# Fitting a minibinder to a helical face of MRC1

How can a small protein grip a surface where greasy, aromatic and charged side chains lie close together? Covering nonpolar groups is favorable, but taking water away from a charge is costly unless a partner replaces it. That was the problem facing an 82-residue minibinder against MRC1 from *Bugula neritina*.

The target sequence was: MISVKTSQGLDWTFTECFDSCGSGDWTRHGNTCYKIVREPISSWKVAQGLCLDLGGYLATPSELAEVYWLKGFRSHHKSLRGGWLWMGGYKKNGQWLWKERFTDSAIDHDDWAKGQPYIDPAHNCLLMFGDGSEGWKLDPVEQWFRWGAGNCDATLGFICQKEIEIK

The binder began as: QSIFFFFFFFKFVISDKNLSDDQKRSIIESFFEEIEDEDVPEEEKEFFRAMRDRFLKNPSDFFKNFPTIFLELFFDFFFSLR

A model of the two together, with the target as the first chain:
């Protein structure tokens, strides 16, 4: 346990600085907390609203390392592997963007599955595929958890993220 | 966080044919830097430091033999203290 004092007398411990995802079954990676919500299955817009109610927003894994971290996380937790999940990507004026809390940002590092994104006027929201287990059999591992374009009105589980809480 | 969660992370990175060798190295190096700052038990940090040392010594061997290297270090650190 490491304590740090400031010139204003503020004390905080090393643990308090690094472990605050708050309550609610969030999982921390670095400065980001993630939460997978399997119920209720929701449209993309409703899912975004539910993440906002939880203090976050739909996940926007903008760094390549975060993309692969999420793959490991889902793969390790068997109950989290099977479903397709909304993330915070959407298509606007022909361009895929991350919808962050207050702004959009370009998607610089992507992980589209083979044949994705499906090019169609109705498929404008970004989802993460599962491992194939909710179908007939597991997909090849190299295809697990890659991205696809979905109809934004489809109801799916979803991934929320938020930044760590610093007090 | 199970140590085996990180096994899958490394497996996805190393086996991904869409990543260049430079991208794979960059992701793995970033992970080793991050784990030092995480609130993770010191014995787990020592395990990852040993893994980092194997990676830095011979990256090609690390990529080729990753499952074996992981298991060797796992048993060394969690069934026999160094």
């Amino acid at each position: 346990m490491i304590s740090v004092k400031t010139s204003q007398g503020l004390d905080w411990t090393f643990t308090e600085c690094f472990d605050s995802c708050g309550s609610g079954d969030w999982t921390r990676h670095g400065n980001t907390c993630y939460k997978i919500v399997r119920e209720p299955i929701s449209s993309w817009k409703v899912a975004q609203g539910l993440c906002l109610d939880l203090g976050g927003y739909l996940a926007t894994p903008s760094e390549l390392a975060e993309v692969y971290w999420l793959k490991g996380f889902r793969s390790h937790h068997k109950s989290l592997r099977g479903g397709w999940l909304w993330m915070g990507g959407y298509k606007k004026n022909g361009q895929w963007l991350w919808k962050e809390r207050f702004t959009d940002s370009a998607i610089d590092h992507d992980d589209w599955a083979k044949g994705q994104p499906y090019i169609d006027p109705a498929h404008n929201c970004l989802l993460m595929f599962g491992d194939g287990s909710e179908g007939w059999k597991l997909d090849p591992v190299e295809q697990w958890f890659r991205w696809g374009a979905g109809n934004c009105d489809a109801t799916l589980g979803f991934i929320c993220q938020k930044e760590i809480e610093i007090k | 966080q199970s140590i085996f969660f990180f096994f899958f992370f490394f497996k996805f990175v190393i086996s991904d044919k869409n990543l260049s060798d430079d991208q794979k190295r960059s992701i793995i190096e970033s992970f080793f830097e991050e784990i030092e700052d995480e609130d993770v038990p010191e014995e787990e940090k020592e395990f990852f430091r040993a893994m980092r040392d194997r990676f830095l010594k011979n990256p090609s061997d690390f990529f080729k033999n990753f499952p074996t290297i992981f298991l060797e270090l796992f048993f060394d650190f969690f069934f026999s203290l160094r």

Every structure and outcome here was computed, and none was measured. Each mutant was made from, and compared with, the best design so far, called the template. The first template had no reliably predicted position on the target.

## F12A/E38D

The F12A/E38D mutant ranked worse. It removed a ring from the binder's first helix and shortened an acidic side chain in a loop. Neither design could be placed with confidence, so contacts offered no explanation.

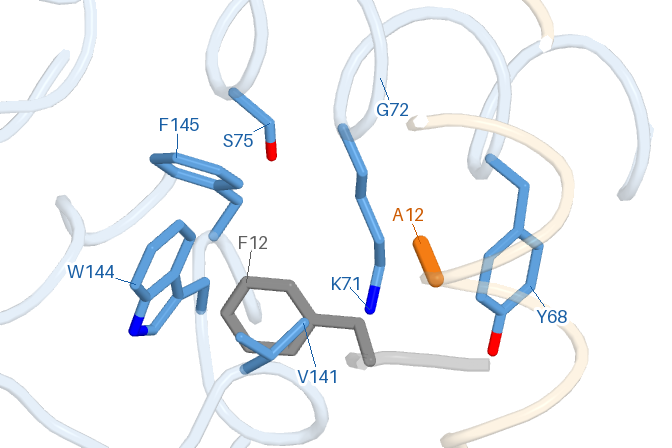
F12A is shown near target Y68, K71, W144 and F145, with the old side chain gray, the new one orange and target residues blue. Only one of the repeated predictions is pictured each time, with dashes for its possible hydrogen bonds; some don't hold up in repeat predictions, and the text doesn't count them.

## F9M/F12L

With F9M/F12L, predicted affinity rose, and a credible pose emerged. On the first helix, binder M9 lay against target W69 and G72, while binder L12 met target K71. Flexible methionine may have fitted where a rigid ring could not, although the edits were not tested apart. This became the template.

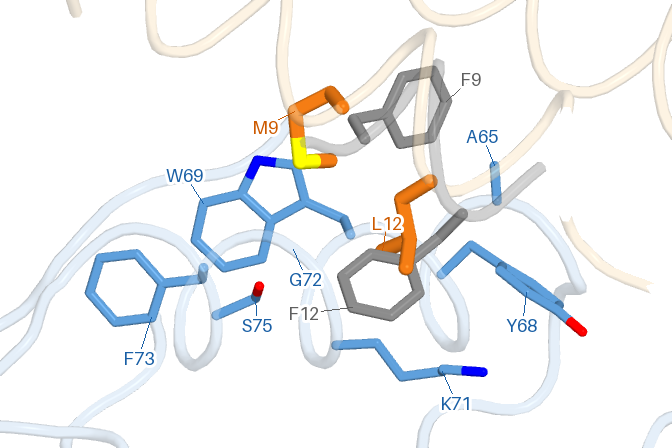
F9M and F12L are shown with target Y68, W69, K71 and G72.

## F5G/D16E/E34R

F5G/D16E/E34R made the modelled interaction much weaker, and the pose became uncertain. In the template, binder F5 rested on target H76, and E34, on the binder's second helix, hydrogen-bonded to target H29. Binder loop residue D16 hydrogen-bonded to target Y68 and formed salt bridges with target K71 and R146. Glycine could have loosened the helix, or the longer acid and reversed charge could have upset these polar pairings.

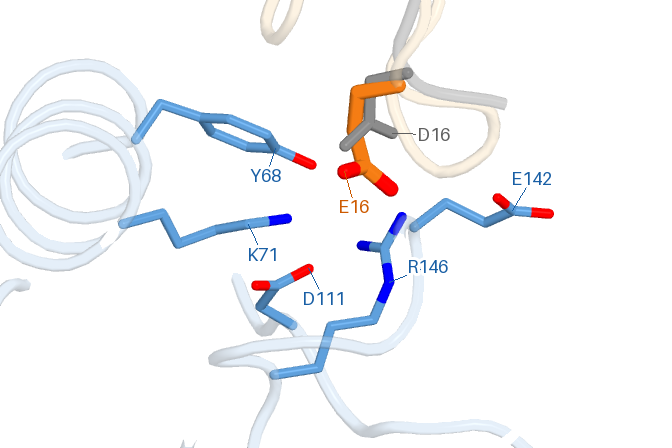
D16E is laid onto the earlier pose beside target Y68, K71 and R146.

## F5T/L19I

Predicted affinity fell steeply with F5T/L19I, leaving no trustworthy pose. Binder F5 had covered target H76, and binder L19 had reached from a loop to target L64 and Y68. Both replacements branch close to the backbone and may have reached their partners poorly.

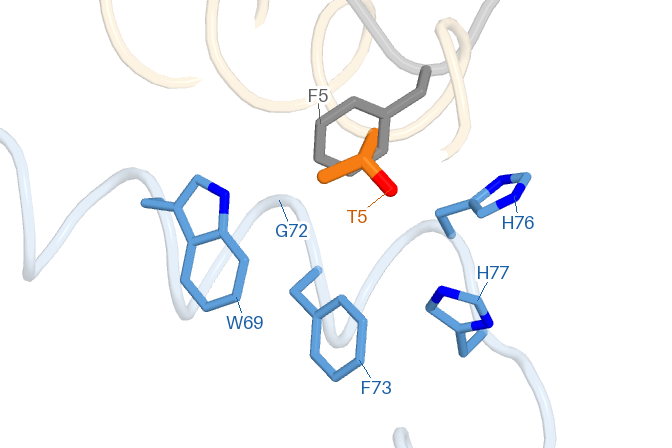
F5T is shown with target W69, F73 and H76.

## V13A/L19F

V13A/L19F ranked far worse and could not be docked reliably. Binder V13, on the first helix, and L19 had both leaned on target Y68. Shrinking one and enlarging the other plausibly spoiled the fit around that ring, even though both stayed nonpolar.

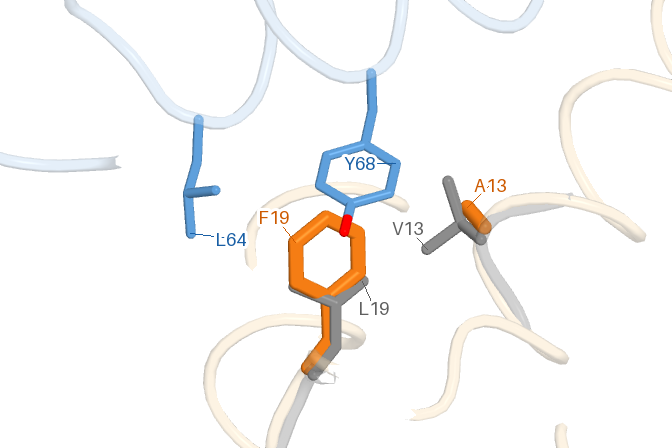
V13A and L19F are overlaid on the earlier pose near target L64 and Y68.

## F5I/M9F

By the score, F5I/M9F was far inferior. It replaced the binder's ring at target H76 and its methionine at target W69 and G72, and no dependable pose remained. Restoring the starting phenylalanine at position 9 was a suspect, but this pair could not settle the blame.

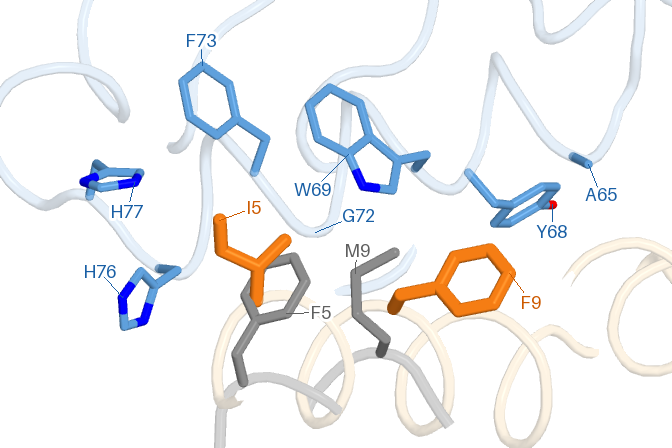
F5I and M9F are shown with target W69, G72 and H76.

## N18D/I27L/D39I

The modelled interaction weakened with N18D/I27L/D39I, and the placement grew doubtful. Binder I27, on the second helix, had nestled against target L64, A65 and Y68. In the binder's loops, N18 had touched target R146, and D39 had only grazed target M1. Shape and charge changed together, obscuring the cause.

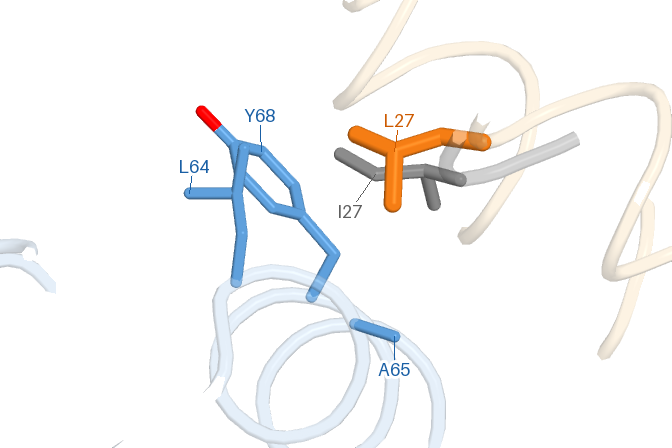
I27L is shown beside target L64, A65 and Y68.

## F5N/M9F/E34T

F5N/M9F/E34T ranked much worse, with no convincing pose. The three binder positions had contacted target H76, the W69/G72 patch and H29, respectively. Phenylalanine at position 9 again accompanied a loss, though polar asparagine at position 5 could also have cost packing.

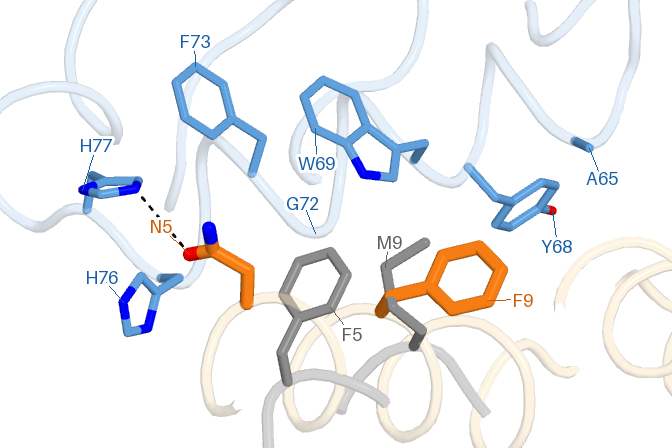
F5N and M9F appear with target W69, G72, F73 and H76.

## Q1E/M9H

Q1E/M9H sent predicted affinity sharply down and left the pose unresolved. Binder Q1, at the chain's tip, had no lasting contact, whereas binder M9 had lain on target W69 and G72. The likelier cause was histidine, a rigid, polar ring replacing a pliable, nonpolar chain.

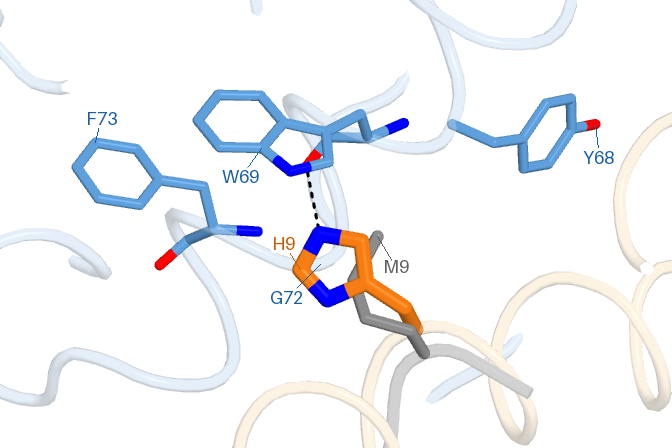
M9H is shown with target Y68, W69, G72 and F73.

## Q1S/S2T

Q1S/S2T ranked about the same. Neither terminal binder position engaged the target steadily before or after, which fitted the lack of effect. The template still carried only F9M/F12L.

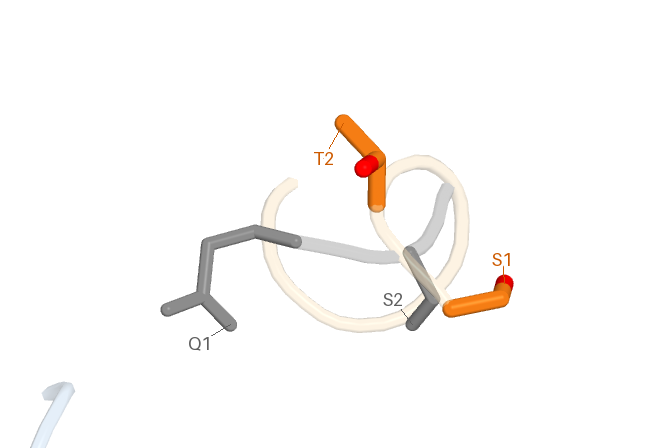
Q1S and S2T are shown with the old binder laid onto the new pose and no target residue near enough to draw.

## F5I/L12F

The modelled interaction became much stronger with F5I/L12F, and the pose shifted. Where binder F5 had met only target H76, isoleucine also reached target W69, G72 and F73. Where binder L12 had met only target K71, phenylalanine added target Y68, V141, W144 and F145, a largely aromatic setting well suited to a ring.

Binder S2 gained a hydrogen bond to target H76, while binder D16 lost its salt bridge to target K71. The broader packing presumably outweighed that loss, and both edits entered the template. F5I had fared badly alongside M9F, and F12 had been present at the start, so their value apparently depended on their neighbors.

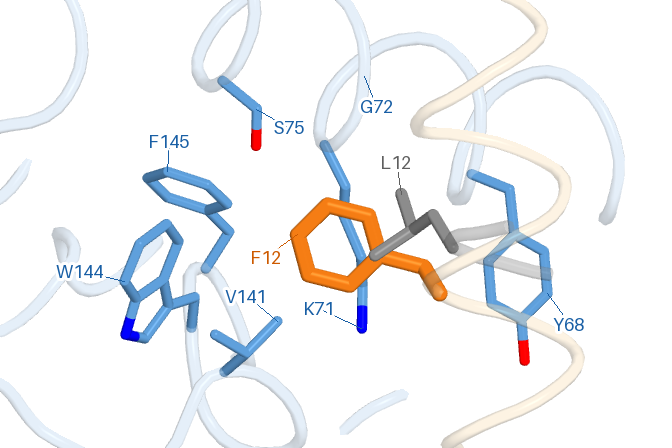
L12F is shown among target Y68, K71, V141, W144 and F145.

## F6I/K17P/S30K

F6I/K17P/S30K was superior by the score and became the template. On the binder's second helix, position 30 went from no steady contact to a salt bridge with target E63. Binder I6 now brushed target W69. Proline at binder loop position 17 gave up a backbone hydrogen bond to target E142, and binder D16 no longer sat close to that like charge. Better charge pairing may explain the gain, but no edit was isolated.

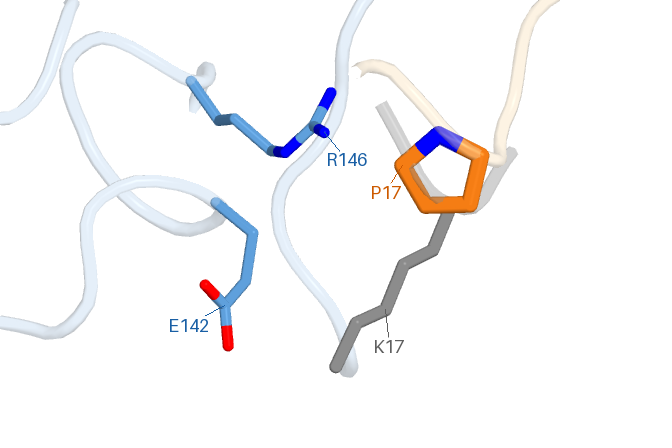
K17P is shown near target E142 and R146.

## I5N/F8Q/F12E

Predicted affinity plunged with I5N/F8Q/F12E, and the binder had no clear placement. Its F8 had covered target G72, S75 and H76, between the patches held by its I5 and F12. Turning this whole helical stripe polar probably removed the interface's nonpolar core.

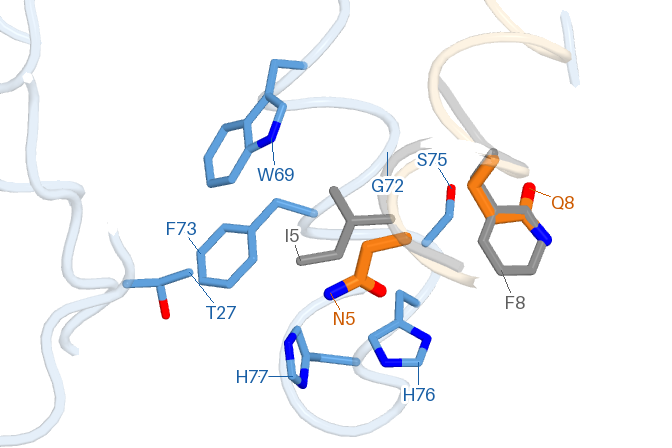
I5N and F8Q are laid onto the earlier pose by target W69, G72, S75 and H76.

## F4Q/I5M

F4Q/I5M ranked worse. On the first helix, binder Q4 only skimmed target H76, where the ring had packed. Binder M5 kept isoleucine's partners, but binder F8 lost target G72, and binder M9 lost target A65 and Y68. Despite new contacts elsewhere, the helix seemed less snugly seated.

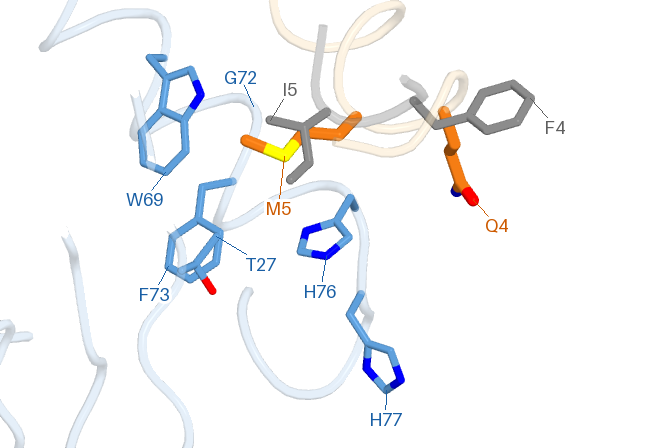
F4Q and I5M are shown with target W69, G72, F73 and H76.

## I27V/F31E

Predicted affinity rose with I27V/F31E, and both second-helix edits were carried forward. The smaller valine kept target L64 and A65 but released target Y68. Binder F31 had made no steady contact in the template, whereas glutamate hydrogen-bonded to target H29. Trading an idle ring for a polar partner may have helped, though valine's share remained unknown.

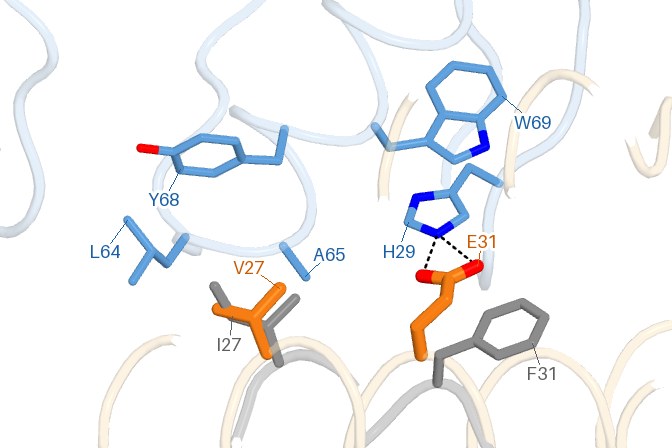
I27V and F31E are shown with target H29, L64, A65 and Y68.

## F4T/V27Y

F4T/V27Y was far inferior by the score. Binder T4 still touched target H76, and binder Y27 reached target L64, A65 and Y68. However, binder M9 lost target A65, and binder L19 lost target L64. The bulky tyrosine may have crowded its neighbors away, although losing the ring at position 4 could also have mattered.

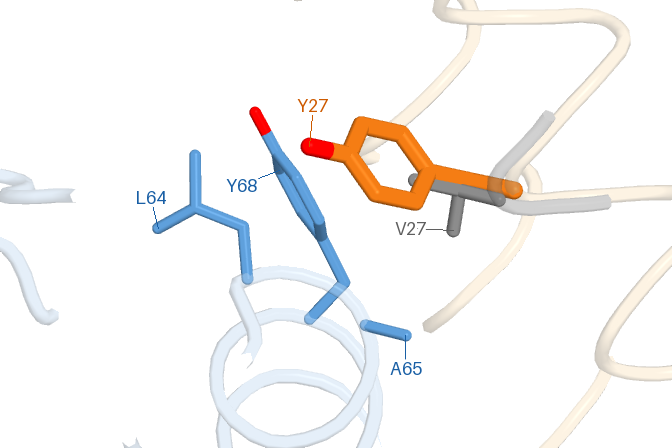
V27Y is shown beside target L64, A65 and Y68.

## F5I/F6I/F9M/K17P/I27V/S30K/F31E

The best design was the I27V/F31E mutant, which carried these net edits, ranked far better than the start and had a confidently predicted interface.

Its sequence was: QSIFIIFFMFKFVISDPNLSDDQKRSVIEKEFEEIEDEDVPEEEKEFFRAMRDRFLKNPSDFFKNFPTIFLELFFDFFFSLR

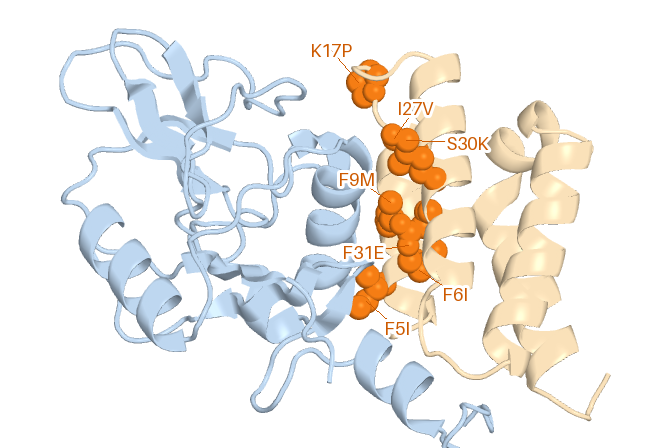
The final complex is shown with the target pale blue, the binder pale orange and side chains differing from the start as orange spheres.

So what did this target want? The predictions favored a nonpolar stripe on the binder's first helix: phenylalanines at 4 and 8 beside target H76, isoleucine at 5 and flexible methionine at 9 against target W69, and phenylalanine at 12 by target W144 and F145. Modest aliphatic side chains at binder 13, 19 and 27 covered the patch formed by target L64, A65 and Y68.

Around that core, the favored design paired binder D16 with target Y68 and R146, binder K30 with target E63, and binder E31 with target H29. The predictions disfavored a polar stripe, rings at binder 9, and bulky aromatics at 19 or 27, with the caution that each lesson came from edits made in combination.